# Substitutions in a nanobody against a Dyadobacter GyrI-like protein

The starting design is a nanobody (VHH) modelled against a GyrI-like domain-containing protein from Dyadobacter. All structures and binding effects here are computed, not measured.

Target sequence: MTTEPKIEFLEAEPYVAIRQKVSMAEIPTVLPPLISEVFIWMGKENIEGNGAPFFRYLSMDEHSNLIVDVGVPTKTKVNGDNRIISRAFPEGDYAVLTFTGDYKNLRQAHISLDEWIIQNGYKDRGVMDDGELVGCRVELYVSDPAAEPEPEKWVTELCILIEKA

Starting nanobody: QVQLVESGGGLVQAGGSLRLSCAASGSLLSNYTMGWYRQAPGKQRELVAAIKWGGIIDYADSVKGRFTISRDNAKNTVYLQMNSLKPGDTAVYYCNLKRYRLGRSTDYWGQGTQVTVSS

Here is the predicted structure of the unmutated complex.
């Protein structure tokens, strides 16, 4: 179940994350444990989070490996360390869609949002990160799956940074 | 849309206990950070306790060890067990649900329930 996509202007928002290189097949096993690692680090550093955890898909290399920030938004910009980085979601226009259901159906939600973006005359927008052009495609895990045993009730927000094509 | 109804407040002697309840309708608790806030006369509203994503629980220093926040997702209800109550705990207690969306959040508040601790 998805909401109708819309465009929203979002201000920049700081986050902390682990930046992980991963293949598509590795996503379900490698990325979710990193959420716990980030929360544990934030507890040790006395850093207050500002929302639900997310995956930000930055890029894909020539070998189909993805670069993903697995992170948690913070109320203010904080310093990271050699494993936890500090970044921000770029300010700008985002195509936004809310999906309710099992994560196995997120691929179709991404396809639907991508089609909507093209049909409405937009494209993914790149931004510079340490000299590399990267994107901002975000899966925000609104529902805590540990607190909701029925996957069909899980809420995920998709946000893609866009610009006019 | 989302409605929150607090109950369980009242008058209690110092050292006593109360259990506050907050029944939510119109949405599921699993989609929110859940919190209890309180406001004493002439003071600002302050956080008392919260359950965050992943079951992370925060308490205000003034209530740590005395208060326990919990939830029952099947009943869509959040609780605050208040033990060893002090006159300084006298306040209106508000239930809060915060839904986070990228770059913004939405808060829902209950009407509040009065807790009065007599010395």
């Amino acid at each position: 179940m998805t909401t109708e996509p819309k465009i929203e202007f979002l201000e920049a928002e700081p986050y902390v994350a682990i930046r992980q290189k991963v293949s598509m097949a590795e996503i379900p096993t490698v990325l979710p444990p990193l959420i716990s690692e980030v929360f544990i680090w934030m507890g040790k550093e006395n850093i207050e989070g500002n929302g639900a955890p997310f995956f930000r898909y930055l890029s894909m290399d020539e070998h189909s490996n993805l670069i993903v920030d697995v992170g948690v938004p913070t109320k203010t910009k904080v310093n990271g360390d050699n494993r936890i980085i500090s970044r921000a979601f770029p300010e700008g226009d985002y195509a936004v869609l809310t999906f309710t259901g099992d994560y196995k159906n997120l691929r179709q939600a991404h396809i639907s949002l991508d089609e909507w973006i093209i049909q409405n005359g937009y494209k993914d927008r790149g931004v510079m990160d340490d000299g590399e052009l990267v994107g901002c495609r975000v899966e925000l895990y609104v529902s805590d799956p540990a607190a909701e045993p029925e996957p069909e009730k899980w809420v995920t927000e998709l946000c893609i940074l866009i610009e006019k094509a | 849309q989302v409605q929150l109804v607090e109950s369980g407040g009242g008058l209690v002697q110092a050292g006593g206990s109360l259990r506050l309840s907050c029944a939510a309708s119109g949405s599921l608790l699993s989609n929110y950070t859940m919190g209890w806030y309180r406001q004493a006369p002439g003071k600002q509203r302050e956080l008392v306790a919260a359950i965050k994503w992943g079951g992370i629980i925060d308490y205000a220093d003034s209530v740590k060890g005395r208060f326990t926040i919990s939830r029952d997702n099947a009943k869509n209800t959040v609780y605050l067990q208040m033990n060893s109550l002090k006159p300084g705990d006298t306040a209106v207690y508000y239930c809060n649900l915060k839904r986070y969306r990228l770059g913004r959040s939405t808060d829902y508040w209950g009407q509040g329930t009065q807790v009065t601790v007599s010395s």

Numbering is sequential along each chain, not by an antibody scheme. The nanobody's CDR1 and CDR2 meet the target around Ser143 and Asp144, with CDR2's Trp53 lying among Ile35, Phe39, Pro53 and Pro145. CDR3 rests on the target's strands, setting Leu102 against hydrophobic residues and Arg101 and Arg104 against glutamates. Each step alters the incumbent, the best design so far, and is compared with it.

## 1. Ser30Asp/Gly54Phe

Does Ser30Asp/Gly54Phe leave predicted binding intact?

No, it impairs it severely, and the variant cannot be placed reliably. Ser30 in CDR1 and Gly54 in CDR2 both made backbone hydrogen bonds to the target's Asp144. Aspartate may be repelled there and phenylalanine may not fit, but the pair cannot separate these effects. The starting design stays.

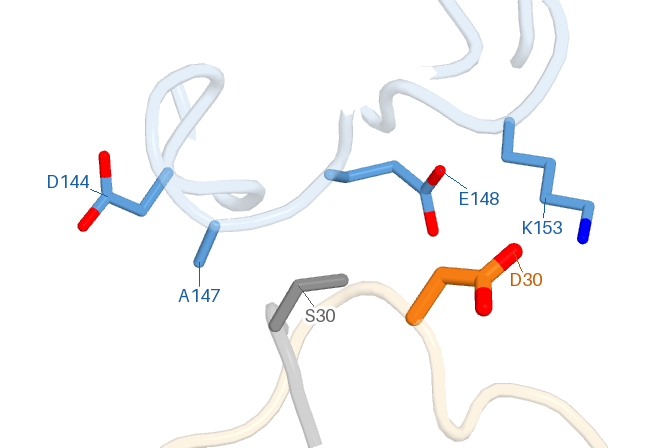
Ser30Asp overlaid on the earlier pose near Asp144, Ala147 and Glu148, with the old side chain gray, the new one orange and target residues blue. Here and below, any dashes link polar atoms that lie close in one sampled model; the text follows the consensus of the predictions, so the two can differ.

## 2. Asn31Val/Tyr100Asp

Does Asn31Val/Tyr100Asp leave computed binding unchanged?

No, it goes down. Valine cannot make Asn31's hydrogen bond to the target's Ser143. In CDR3, Asp100 trades tyrosine's contact with the target's Asn50 for a hydrogen bond to the Ala52 backbone. The nanobody shifts, bringing its Tyr32 onto the target while Ser30 loses its hold. Either substitution could be responsible, and neither is kept.

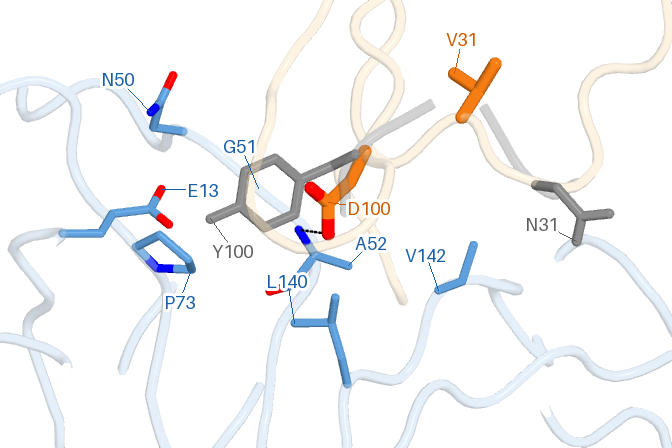
Asn31Val/Tyr100Asp, with target residues including Asn50, Gly51 and Ala52.

## 3. Gly54Asp

Should I expect Gly54Asp to leave binding intact, or change it?

Expect a change, much for the worse, with no dependable pose. Glycine's backbone bonded to the target's Asp144, and that close approach probably leaves little room for a side chain, whether aspartate or the earlier phenylalanine. Charge repulsion may add to the cost. Gly54 stays.

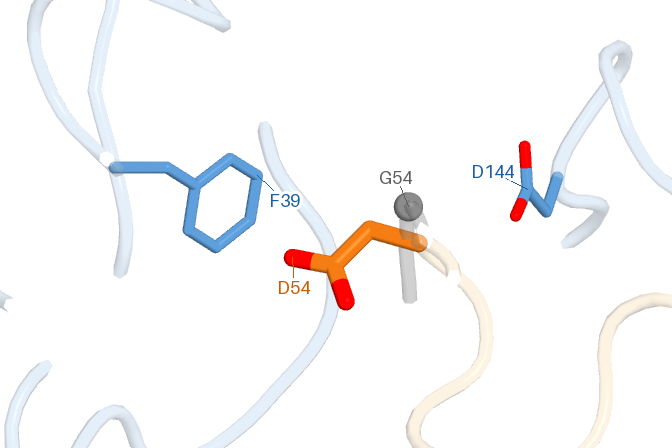
Gly54Asp overlaid on the earlier pose, with the target's Phe39 and Asp144.

## 4. Leu28Ser/Met34Val

Is Leu28Ser/Met34Val predicted to leave binding intact?

Yes, and to improve it, making this the incumbent. Leu28 in CDR1 only grazed the target's Glu148 and Lys153, and serine just brushes Glu148. Neither residue at position 34 holds a lasting contact. A small polar side chain may suit this charged edge, but the contacts do not explain the gain or say which substitution earns it.

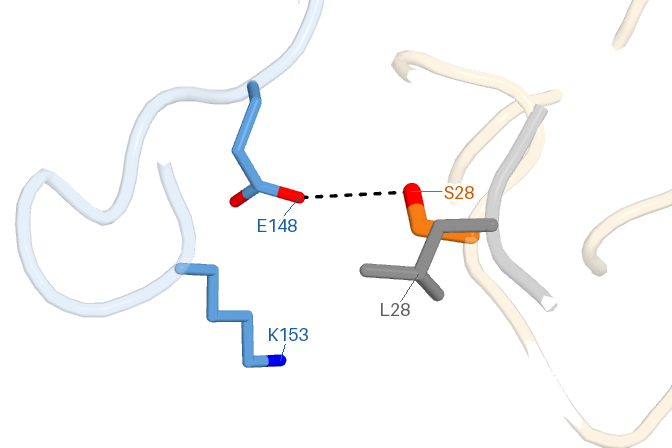
Leu28Ser beside the target's Glu148 and Lys153.

## 5. Arg99Asn

Does Arg99Asn leave modelled binding unchanged?

Yes, essentially. Arg99 in CDR3 lay against the target's Val142, which the shorter asparagine scarcely reaches. The nanobody's Leu102 also loses touch with the target's Tyr94. Arginine's charge and packing apparently contribute little here, and with no gain the incumbent stands.

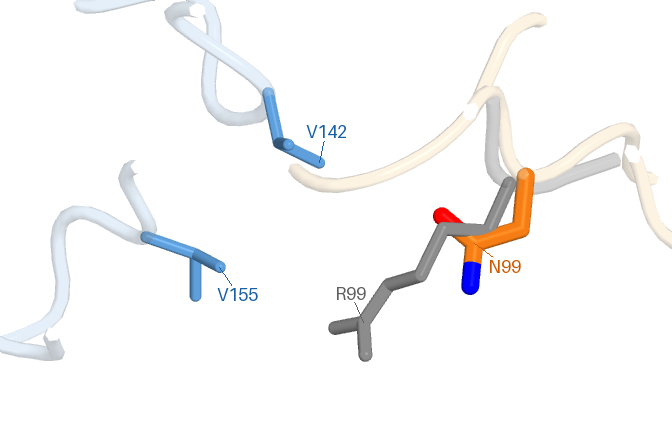
Arg99Asn near the target's Val142 and Val155.

## 6. Arg101Leu

Should I expect Arg101Leu to preserve binding, or alter it?

Expect it to stay about the same. Arginine formed salt bridges with the target's Glu8 and Glu157 but sat near the like-charged Lys6. Leucine gives up all of this and leans on the target's Val142, with small rearrangements elsewhere. Hydrophobic contact and relief from repulsion may offset the lost bridges. The incumbent keeps Arg101.

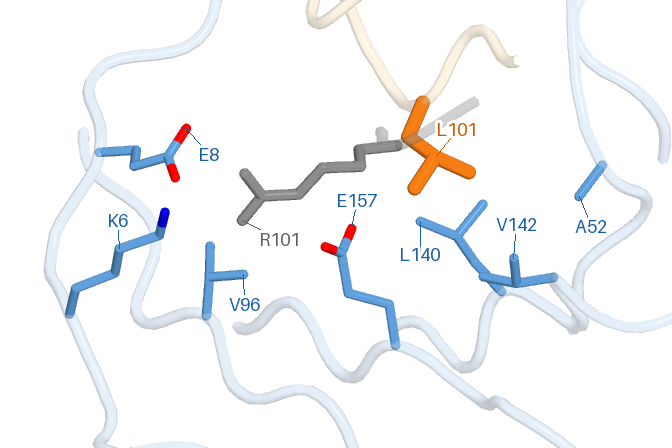
Arg101Leu, with the target's Lys6, Glu8, Val142 and Glu157.

## 7. Ser30His/Ile56Tyr

Does Ser30His/Ile56Tyr leave predicted binding intact?

No, it weakens it, and the pair is dropped. His30 retains serine's backbone bond to the target's Asp144 and adds hydrogen bonds to Glu148 and the Lys153 backbone. Tyr56 in CDR2 rests on the target's Phe39, as isoleucine did, while Leu102 slips off Tyr94. The contacts offer no clear explanation, though either larger side chain might strain the fit.

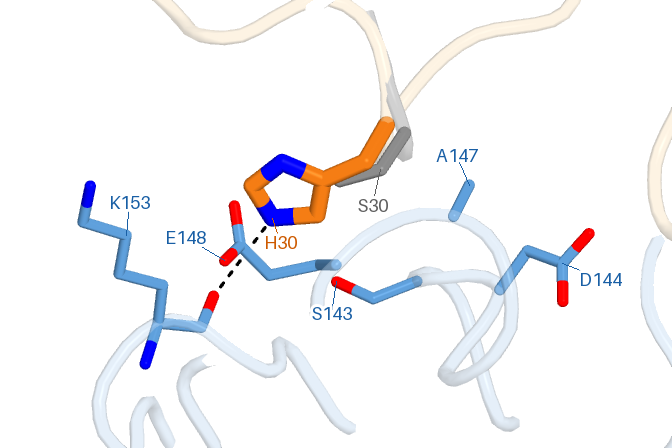
Ser30His among the target's Ser143, Asp144, Ala147, Glu148 and Lys153.

## 8. Ser30Tyr/Lys52Asn

Does Ser30Tyr/Lys52Asn leave computed binding unchanged?

No, it falls sharply, and the pose becomes uncertain. Ser30 fitted against the target's Asp144, Ala147 and Glu148, where tyrosine may be too large. Lys52 in CDR2 only skimmed the target's Glu48 and Gly49, though its charge could still help near the glutamate. The cause is unresolved, and both substitutions are discarded.

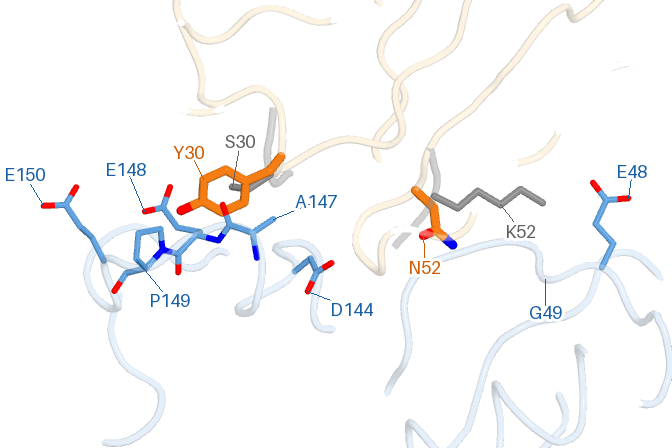
Ser30Tyr/Lys52Asn overlaid on the earlier pose, with the target's Glu48, Gly49, Asp144, Ala147 and Glu148.

## 9. Tyr32Phe/Asp58Glu

Should I expect Tyr32Phe/Asp58Glu to leave binding intact, or change it?

Expect a change for the better, and both substitutions join the incumbent. Position 32 in CDR1 loses a hydroxyl and has no persistent target contact before or after. In CDR2, the longer Glu58 brings negative charge near the target's Glu48, normally a drawback. These contacts cannot account for the improvement.

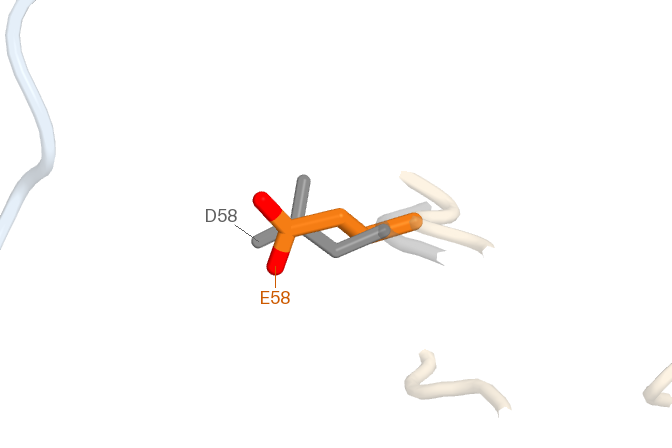
Asp58Glu, with no target residue close enough to be drawn.

## 10. Lys52Leu/Arg104Leu

Is Lys52Leu/Arg104Leu predicted to leave binding intact?

No, it is predicted to impair it badly, leaving no trustworthy pose. In the incumbent, CDR3's Arg104 forms salt bridges with the target's Glu8 and Glu157 and lies on Leu10, while Lys52 grazes Glu48. Removing positive charge beside these acidic sites plausibly hurts, but neither substitution is isolated. The incumbent holds.

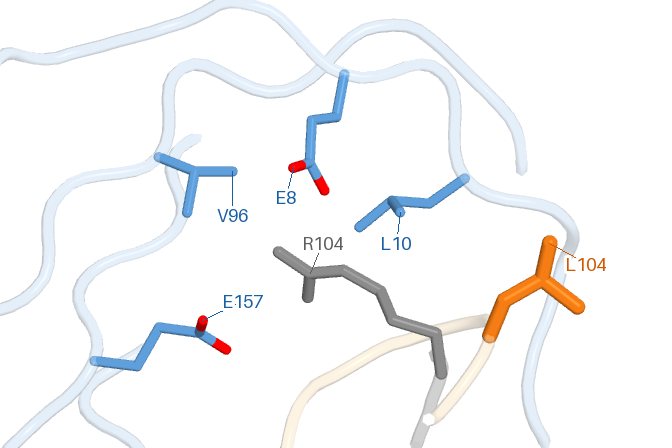
Arg104Leu, with the target's Glu8, Leu10 and Glu157.

## 11. Tyr100Val

Does Tyr100Val leave modelled binding unchanged?

No, it drops, so tyrosine stays. Valine still touches the target's Asn50 and Gly51, and the nanobody's Lys52 gains a salt bridge to Glu48. However, Arg101 loses its bridge to the target's Glu8, and Leu102 loses Val138 and its backbone bond to Glu157. The ring may position CDR3 in a way that smaller side chains do not.

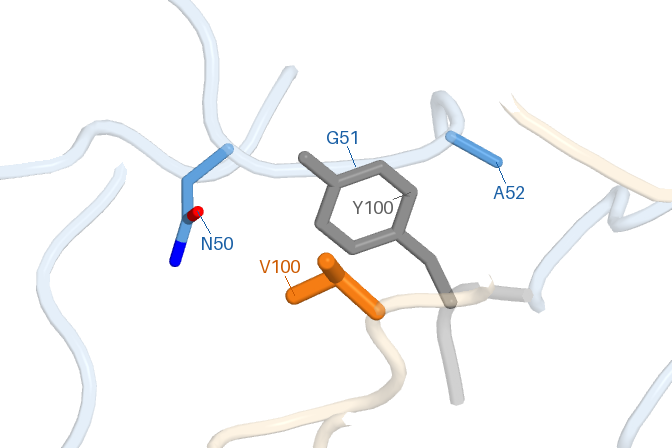
Tyr100Val against the target's Asn50, Gly51 and Ala52.

## 12. Arg99Tyr

Should I expect Arg99Tyr to preserve binding, or alter it?

Expect it to improve, and this variant becomes the incumbent. Tyrosine lies against the target's Val142, just as arginine did. Since asparagine also removed the charge without helping, the gain may come from a rigid aromatic ring fitting this hydrophobic spot better.

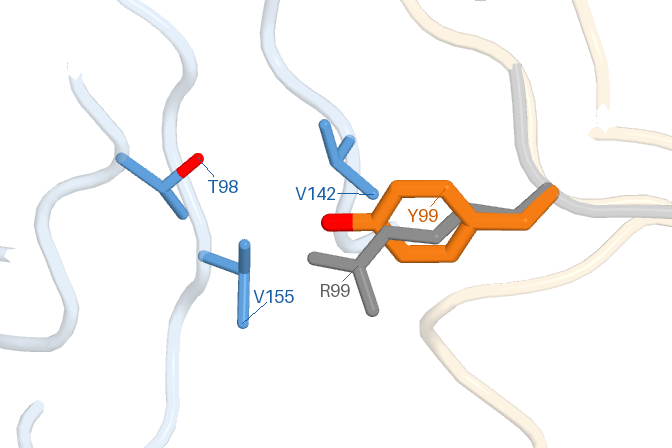
Arg99Tyr near the target's Thr98, Val142 and Val155.

## 13. Gly103Leu

Does Gly103Leu leave predicted binding intact?

No, it damages it greatly, and glycine is retained. Gly103 in CDR3 made a backbone hydrogen bond to the target's Glu13. Leucine touches Leu10, Glu13 and Phe89 but loses that bond. The loop probably needs a backbone shape or close approach that glycine allows, and added packing does not compensate.

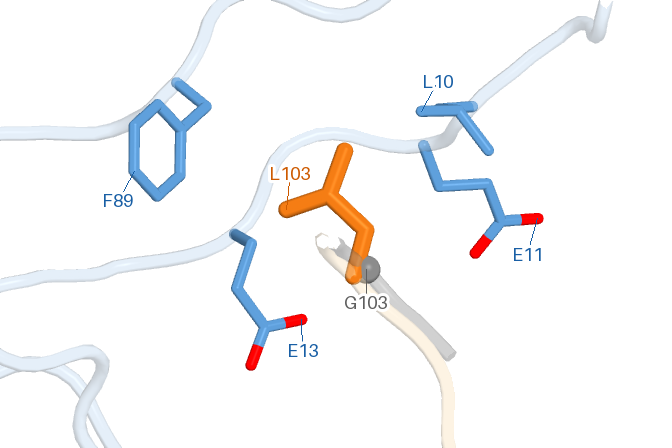
Gly103Leu beside the target's Leu10, Glu13 and Phe89.

## 14. Trp53Gly

Does Trp53Gly leave computed binding unchanged?

No, it drops steeply, and no convincing pose remains. Trp53 nestled among the target's Ile35, Phe39, Ala52, Pro53 and Pro145, and hydrogen-bonded to the backbone at Tyr141 and Ser143. Glycine offers neither the broad ring nor its polar NH, so a main anchor is probably lost. Tryptophan stays.

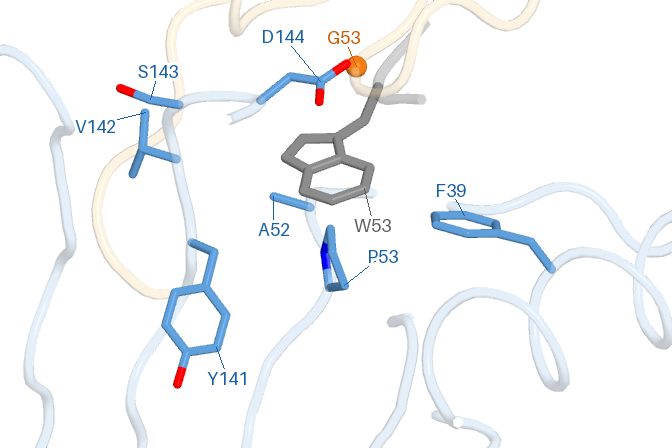
Trp53Gly overlaid on the earlier pose, with the target's Phe39, Ala52, Pro53, Tyr141 and Ser143.

## 15. Ser28Thr

Should I expect Ser28Thr to leave binding intact, or change it?

Expect it to remain essentially intact. In the incumbent, Ser28 hydrogen-bonds to the target's Glu148, whereas threonine only brushes that residue. This peripheral bond seems to be worth little. Serine is kept.

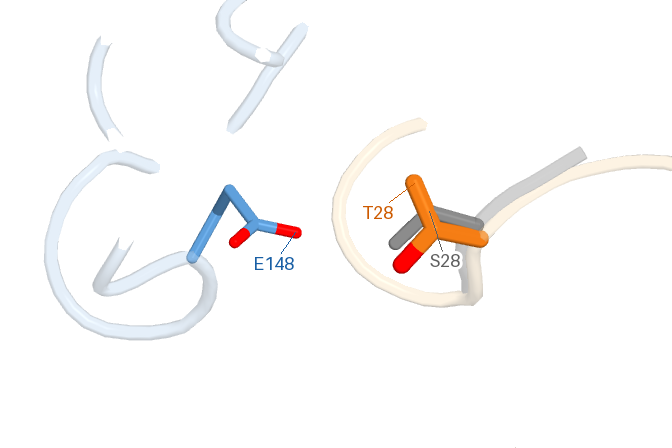
Ser28Thr beside the target's Glu148.

## What this target wants from a binder

The best design comes from step 12 and carries Leu28Ser/Tyr32Phe/Met34Val/Asp58Glu/Arg99Tyr. It is predicted to bind far better than the start, with a confidently modelled interface.

Final nanobody: QVQLVESGGGLVQAGGSLRLSCAASGSSLSNFTVGWYRQAPGKQRELVAAIKWGGIIEYADSVKGRFTISRDNAKNTVYLQMNSLKPGDTAVYYCNLKYYRLGRSTDYWGQGTQVTVSS

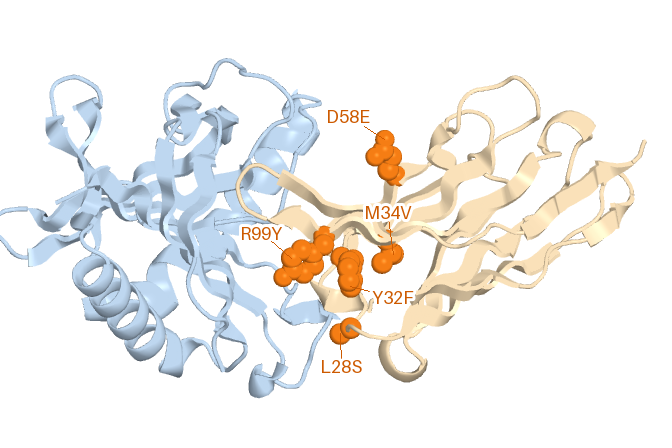
The whole final complex, with the target pale blue, the nanobody pale orange and side chains that differ from the start as orange spheres.

The predictions favor a binder with Trp53 as its anchor and glycines at 54 and 103, whose backbones bond to the target's Asp144 and Glu13. In CDR3 they favor tyrosine at 99 against the target's Val142, and at 100 against Asn50 and Gly51. Leu102 covers the hydrophobic patch around the target's Leu10, Phe89, Val138 and Cys159, though it is never varied.

Evidence for keeping the binder's small Ser30, polar Asn31, hydrophobic Ile56 and positive Lys52 and Arg104 is weaker, since these change only in pairs. The same limit applies to the gains from Ser28 with Val34 and Phe32 with Glu58. Position 101 tolerates arginine or leucine, and position 28 serine or threonine.

The predictions argue against adding side chains at the interface glycines, shrinking Trp53 or Tyr100, and assuming that extra contacts mean tighter binding.